The target is a helix-turn-helix domain-containing protein from Alphaproteobacteria.

Target sequence: MDLSDQAQHARKLPTREAATYLGIGASTLNKLRIFGGGPKFISIGTRVVYDPRDLDAWCAGKKRSSTSDVASAKEAA

Starting minibinder: SIAKAIAQILKEIPTLDFDKPKPGIGKAIAAFSVKDLKLVIRATKKAIKKTKRDIKKARGDKRKERRLKRNLSDFKLFLVVVKRKYAEKKAAQ

Co-folded model of the target and the binder:
């Protein structure tokens, strides 16, 4: 286990930073939150934040499913 | 009815504020059966075709054309999401 992974799970990321972490557009991440199929998120009032561990889990699931799903979501945005 | 629910979802998509957290469309899609998801796919494809026709009709109106192109992009992403959910549920049968 990488020590940087331990440090990252201590801080939740707002949508913009989560999108950068994933390598996708922030608008695409927001749309996936509404449409479904995106990473787990935490709603605090009107704010949305992401746990880096949930972002990593979402990416791992995409690797097992298909890399084309991630590319399709980016392309459609 | 399912047809009415699908129509309402597609009518709502152009009006969404994607910056705000909402319960909604994703939860509904996750709950739909394989049969219902096929209906959503079909209806979304029709909405895409209609939006493409509306873009052609809006030639010369830059503001309307930009809005319709955003709607088209949103419907295309929604179609990707629904097709993926359909495939997941069909594989689980």
């Amino acid at each position: 286990m990488d020590l940087s992974d331990q440090a990252q799970h201590a801080r939740k990321l707002p949508t913009r930073e989560a999108a950068t972490y994933l390598g996708i557009g922030a608008s695409t991440l927001n749309k996936l939150r509404i449409f479904g199929g995106g990473p787990k998120f935490i709603s605090i009032g009107t704010r949305v934040v992401y746990d880096p561990r949930d972002l990593d889990a979402w990416c791992a699931g995409k690797k097992r499913s298909s890399t084309s799903d991630v590319a399709s979501a980016k392309e459609a945005a | 009815s399912i047809a009415k629910a699908i129509a309402q979802i597609l009518k709502e998509i152009p009006t969404l504020d994607f910056d705000k957290p909402k319960p909604g469309i994703g939860k509904a899609i996750a709950a739909f059966s394989v049969k219902d998801l096929k209906l959503v796919i079909r209806a979304t494809k029709k909405a895409i075709k209609k939006t493409k026709r509306d873009i052609k009709k809006a030639r010369g109106d830059k503001r309307k054309e930009r809005r319709l192109k955003r709607n088209l992009s949103d419907f295309k992403l929604f179609l990707v999401v629904v097709k993926r959910k359909y495939a997941e549920k069909k594989a689980a049968q």

All structures here are computed, so every effect on binding is a prediction rather than a measurement.

## Positions 76 and 84

Q: What happens when K76W and R84T are made together in the binder's fourth helix?

A: Predicted affinity is about the same, and the starting sequence remains the working design. Neither lysine nor tryptophan at position 76 keeps a steady hold on the target. Arg84 sits near the target's Lys62, another positive charge. Thr84 removes that pairing but makes no lasting contact, which suggests that relieving the repulsion is not enough.

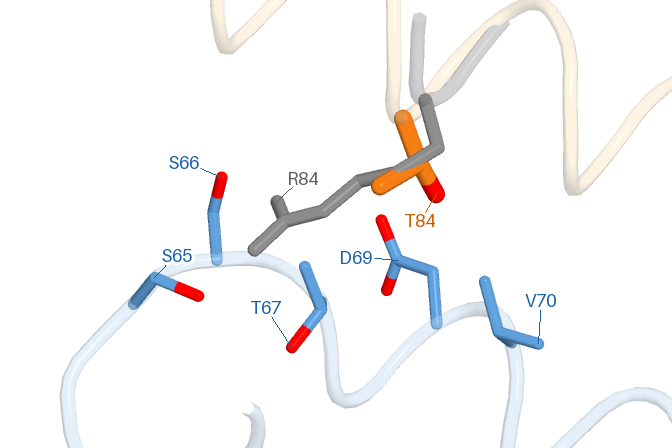
R84T near target Ser65, Asp69 and Val70, with the old side chain gray, the new one orange and target residues blue. Throughout, dashed lines are the polar contacts of just the one model drawn; a bond that most other predictions lack is treated as absent in the text.

## Position 84

Q: How does R84W fare on its own?

A: It brings a predicted gain and enters the working design. Where arginine faced a like charge, Trp84 lies against the target's Leu32, Gly37, Trp58, Lys62, Asp69 and Ala73, and hydrogen bonds to Asp69. The broad, uncharged ring probably helps by covering this partly nonpolar patch.

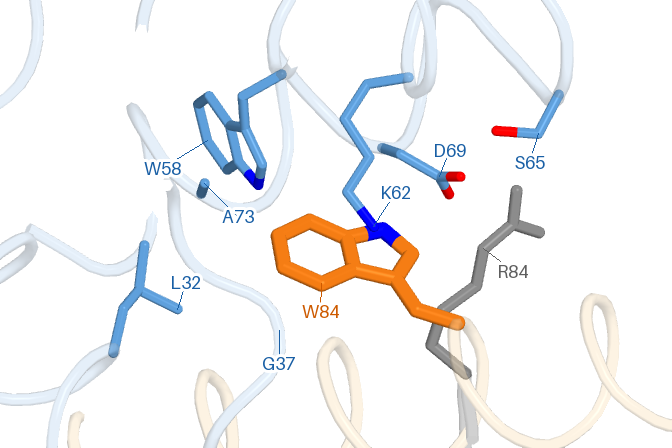
R84W among target Leu32, Gly37, Trp58, Lys62, Asp69 and Ala73.

## Positions 25 and 74

Q: What comes of pairing I25Y in the second helix with D74N in the fourth?

A: Predicted affinity is higher, and both mutations are kept. Tyr25 rests against target Phe35, as isoleucine did, and takes over from binder Gly26 a hydrogen bond between the binder's backbone and that of target Ile34. Asn74 replaces a salt bridge to target Lys31 with a hydrogen bond. In the binder's loop, the Lys20 backbone now bonds to target Arg33, and Pro21 meets target Thr46. Neither mutation can be credited separately.

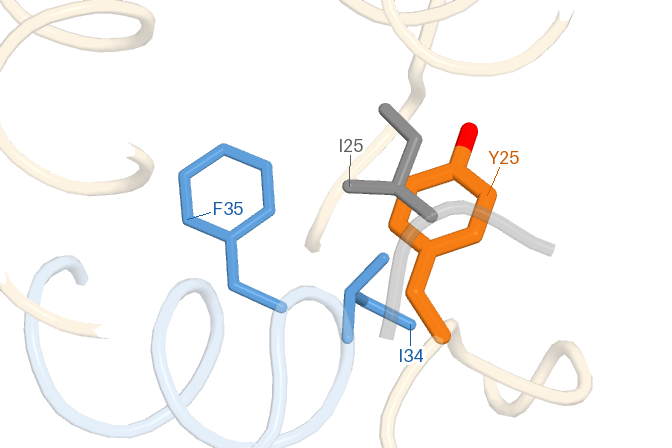
I25Y beside target Ile34 and Phe35.

## Positions 13 and 25

Q: How does the design respond to I13V in the first helix together with Y25E?

A: The predicted loss is large, and the working design stands. Ile13 and Tyr25 both lean on target Phe35, whereas the variant cannot be placed reliably on the target. Shortening one nonpolar neighbor of that ring and making another charged plausibly spoils its hydrophobic surroundings.

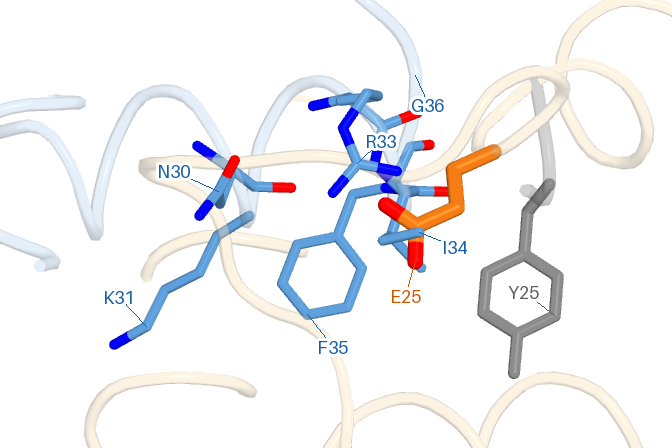
Y25E, laid onto the earlier design's pose, near target Arg33, Ile34 and Phe35.

## Position 80

Q: What does V80I do in the fourth helix?

A: It leaves predicted binding essentially unchanged, so Val80 stays. Valine and isoleucine both touch target Ser72, and the extra carbon finds no new partner.

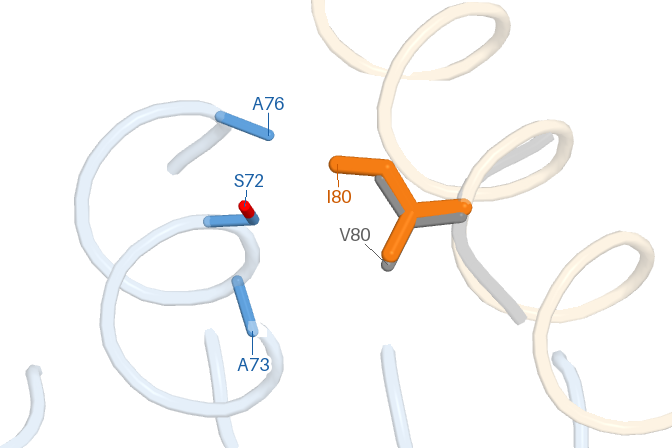
V80I with target Ser72, Ala73 and Ala76.

## Positions 18 and 25

Q: What is the effect of F18L in the loop, combined with Y25F?

A: The pair is predicted to diminish binding sharply and is dropped. Phe18 spans the target's Asn30, Lys31, Ile34 and Phe35, with its backbone bonded to Arg33. Leu18 reaches only Asn30 and Lys31, and its backbone bond moves to Asn30. Binder Ile13, Asp19 and Lys20 also lose contacts, although Leu16 settles against target Phe35. Phe25 retains the tyrosine's contacts, so position 18 is the likelier cause, but the variant does not isolate it.

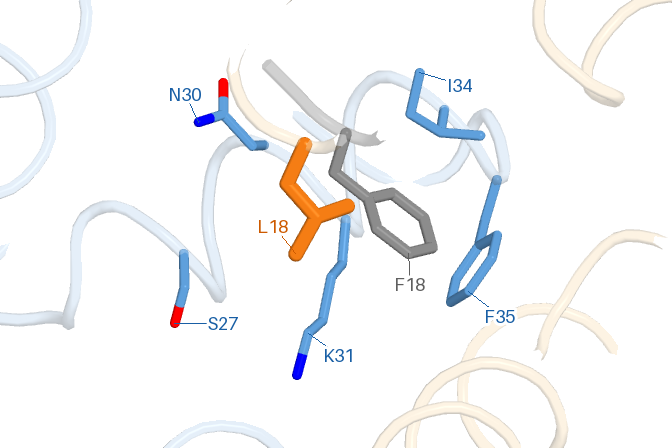
F18L near target Asn30, Lys31, Ile34 and Phe35.

## Position 18

Q: How does F18Y compare with the working design?

A: The two are about level in predicted affinity, and Phe18 is retained. Tyr18 no longer rests on target Asn30, but still covers Lys31, Ile34 and Phe35 and keeps the backbone bond to Arg33. Either aromatic ring seems able to span this stretch of target helix.

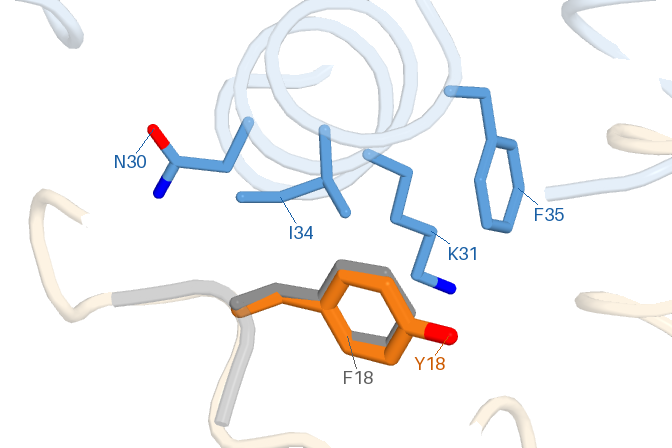
F18Y alongside target Asn30, Lys31, Ile34 and Phe35.

## Position 16

Q: What follows from L16W in the same loop?

A: Predicted affinity is far lower, so Leu16 stays. The leucine only grazes target Ile34 and Phe35, and with tryptophan no dependable bound arrangement emerges. Such light contacts do not explain the size of the loss, though the bulky ring may lack room.

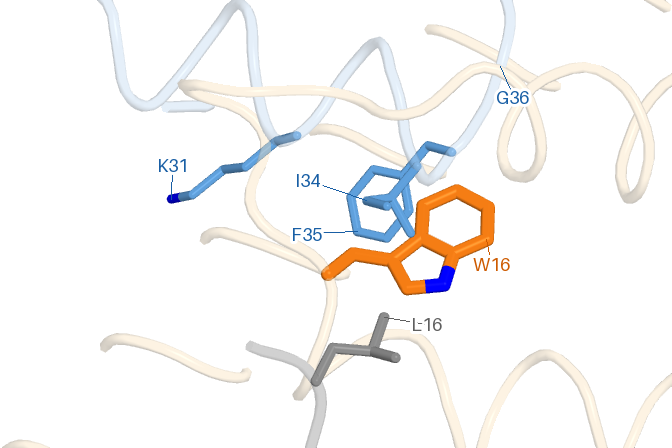
L16W, superimposed on the earlier design's pose, near target Lys31, Ile34 and Phe35.

## Positions 22 and 78

Q: What about K22S in the loop with F78P in the fourth helix?

A: This variant shows a large predicted loss and is discarded. Lys22 only brushes target Arg33 and Ile34, while Phe78 presses against target Phe35. The variant's position on the target is uncertain. Proline both removes an aromatic contact and tends to break helices, making it the stronger suspect.

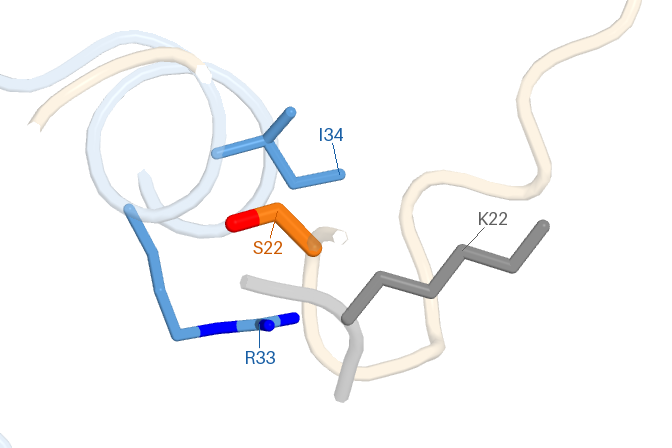
K22S next to target Arg33 and Ile34.

## Position 24

Q: How does G24W, just before the second helix, affect the design?

A: It is predicted to diminish binding, and glycine remains. Gly24 lightly touches target Ile34. Trp24 finds no steady partner, and neighboring Tyr25 loses its backbone hydrogen bond to Ile34. Glycine's small size or flexibility may be what lets the two backbones meet.

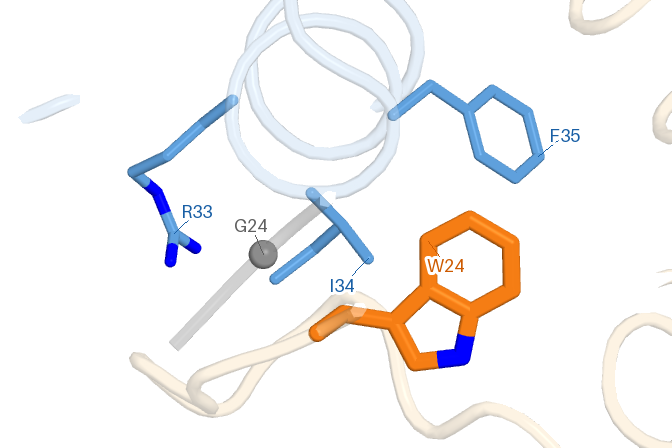
G24W near target Arg33, Ile34 and Phe35.

## Position 84 again

Q: What does W84V change?

A: Predicted affinity is lower, and the working design keeps Trp84. Valine holds none of the tryptophan's contacts around target Leu32, Trp58 and Lys62, presumably because it is too short. Along the same binder helix, Ser73, Leu77 and Val80 lose their respective contacts with target Ala77, Leu32 and Ser72, so position 84 may help seat its neighbors.

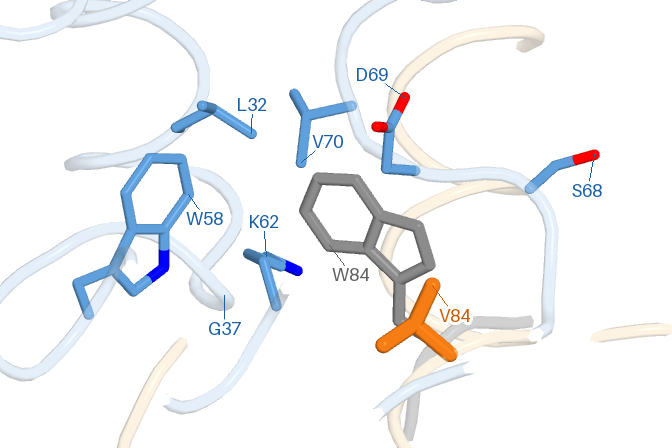
W84V with target Leu32, Gly37, Trp58, Lys62 and Asp69.

## Positions 29 and 74

Q: How do I29L in the second helix and N74Y in the fourth fare together?

A: They give a predicted loss, and neither is carried forward. Position 29 skims target Phe35 with either side chain. Tyr74 lies against target Lys31 without the hydrogen bond that asparagine made, while binder Ser73 and Trp84 lose touch with target Ala77 and Ala73, respectively. A compact polar partner may suit the lysine better than a large ring.

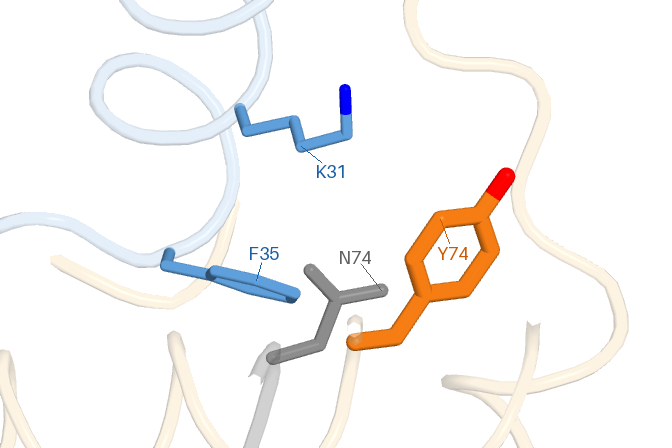
N74Y beside target Lys31 and Phe35.

## Positions 77 and 78

Q: What results from the adjacent fourth-helix mutations L77V and F78V?

A: Predicted affinity is much lower, and both are set aside. Leu77 contacts the target's Lys31, Leu32, Phe35, Ala73 and Ala76, and Phe78 joins it on Phe35. The double valine variant has no convincing placement on the target. Valine has less reach and is less favorable in helices, and either property could contribute.

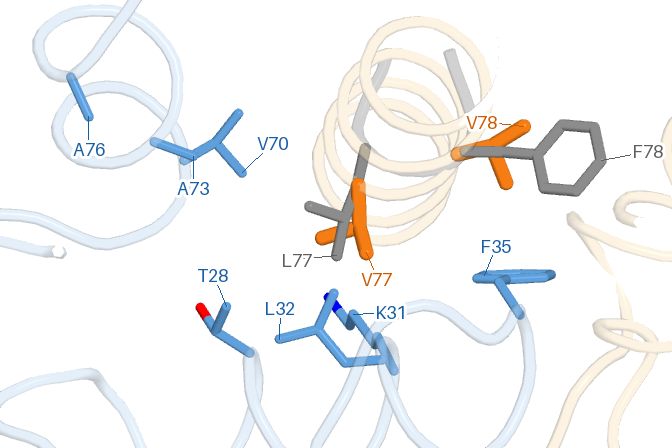
L77V and F78V among target Lys31, Leu32, Phe35, Ala73 and Ala76.

## Positions 19 and 21

Q: What happens when the loop takes D19K and P21N?

A: The pair is predicted to boost binding and joins the working design. Pro21 touched only target Thr46. Asn21 keeps that contact, adds target Val48, and hydrogen bonds to the target's Ser43 and the backbone of Gly45 and Arg47. An amide can both donate and accept hydrogen bonds, which suits these strand and loop residues. Lys19 gives up the aspartate's hydrogen bond to target Asn30 and scarcely reaches Asn30 or Arg33. The contacts point to Asn21, although neither mutation is tested alone.

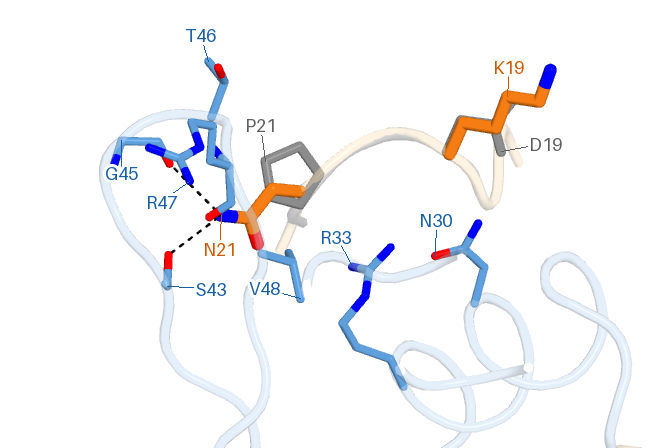
P21N and D19K with target Asn30, Arg33, Ser43, Gly45, Thr46, Arg47 and Val48.

## Positions 18 and 25 again

Q: How does the combination of F18P and Y25G turn out?

A: A large predicted loss leaves the working design as it is. Pro18 still meets target Asn30, Lys31 and Ile34, but loses Phe35 and the backbone bond to Arg33. Gly25 keeps neither of the tyrosine's contacts with Ile34 and Phe35. Binder Lys20 and Asn21 also shed hydrogen bonds, suggesting that the loop shifts without the two rings. New contacts from Leu16 to target Phe35 and Leu77 to target Thr28 do not compensate.

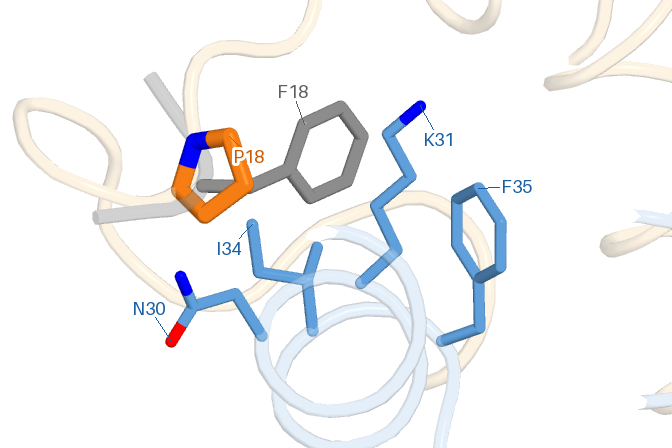
F18P near target Asn30, Lys31, Ile34 and Phe35.

## Positions 19 and 78

Q: What do K19Q and F78K do together?

A: They are predicted to diminish binding greatly, and neither is adopted. No trustworthy complex emerges for the variant. In the working design, Lys19 is only at the fringe of target Asn30 and Arg33, whereas Phe78 sits directly against target Phe35. Placing a charge beside that nonpolar ring is the more probable cause.

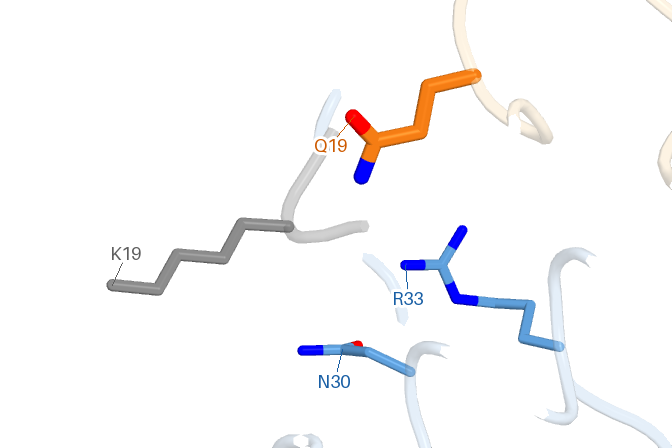
K19Q, overlaid on the earlier design's pose, near target Asn30 and Arg33.

## Positions 20 and 84

Q: What is the outcome of K20Q in the loop plus W84E?

A: Predicted affinity holds roughly steady, so Lys20 and Trp84 remain. Gln20 preserves the bond to target Arg33, which is made through the binder's backbone. Glu84 exchanges the tryptophan's broad packing for a salt bridge with target Lys62, and binder Ser73 loses its bond to target Ala77. A complementary charge may be able to stand in for the ring, something valine could not offer.

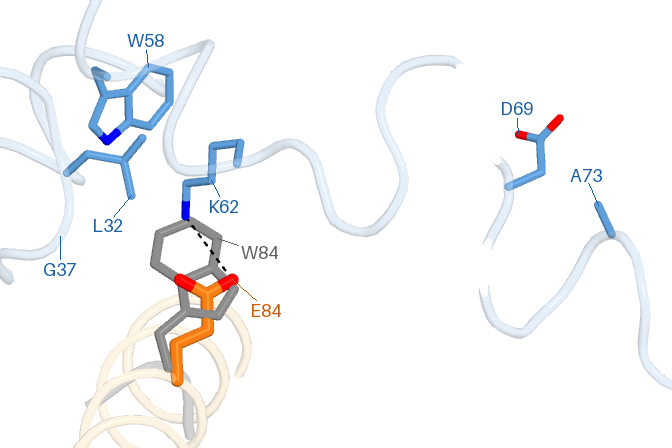
W84E among target Leu32, Trp58, Lys62 and Asp69.

## Positions 18 and 77

Q: How does the design fare with F18M and L77T?

A: Its predicted affinity is lower, and the variant is not kept. Met18 retains the phenylalanine's contacts except for target Asn30. Thr77 still touches target Lys31 and Phe35 but loses Leu32, Ala73 and Ala76. Binder Ser73 gains a hydrogen bond to target Lys31, while Asn21 loses its bond to target Arg47. Reduced nonpolar packing at position 77 is a plausible reason, though Met18 may contribute.

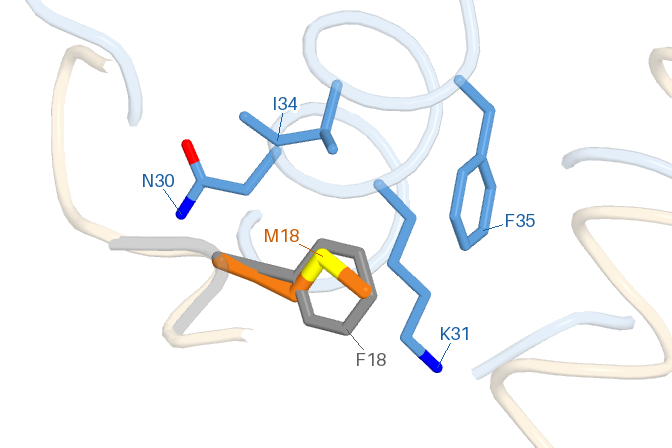
F18M beside target Asn30, Lys31, Ile34 and Phe35.

## What the target wants from a binder

The best design carries D19K, P21N, I25Y, D74N and R84W, and its predicted affinity is far higher than that of the starting minibinder.

Final sequence: SIAKAIAQILKEIPTLDFKKNKPGYGKAIAAFSVKDLKLVIRATKKAIKKTKRDIKKARGDKRKERRLKRNLSNFKLFLVVVKWKYAEKKAAQ

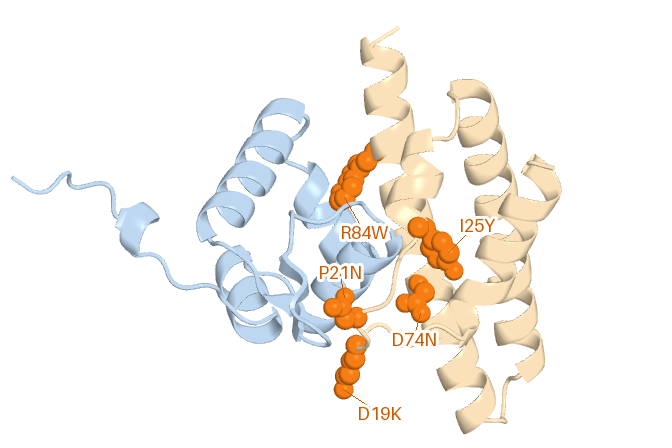
The whole final complex, with the target pale blue, the binder pale orange and side chains that differ from the start as orange spheres.

The predictions favor a hydrophobic enclosure for target Phe35, built from binder Ile13, Phe18, Tyr25, Leu77, Phe78 and Val81. Position 18 does about equally well with phenylalanine or tyrosine, and positions 25, 77 and 78 appear to need sizable, largely nonpolar side chains. Variants that put small or charged residues or proline at these sites show predicted losses, although each contains a second mutation.

Around that center, the predictions favor matched polar contacts: asparagine at 21 for the target segment from Ser43 to Val48, a compact hydrogen bonding residue at 74 for target Lys31, and backbone bonds from 18, 20 and 25 to target Arg33 and Ile34. Position 84 does best when it engages the patch around target Lys62, through tryptophan's broad surface or, apparently, glutamate's opposite charge. The predictions argue against arginine or a short neutral side chain there, and against tryptophan at loop positions 16 and 24, even though the original residues at those two sites hardly reach the target.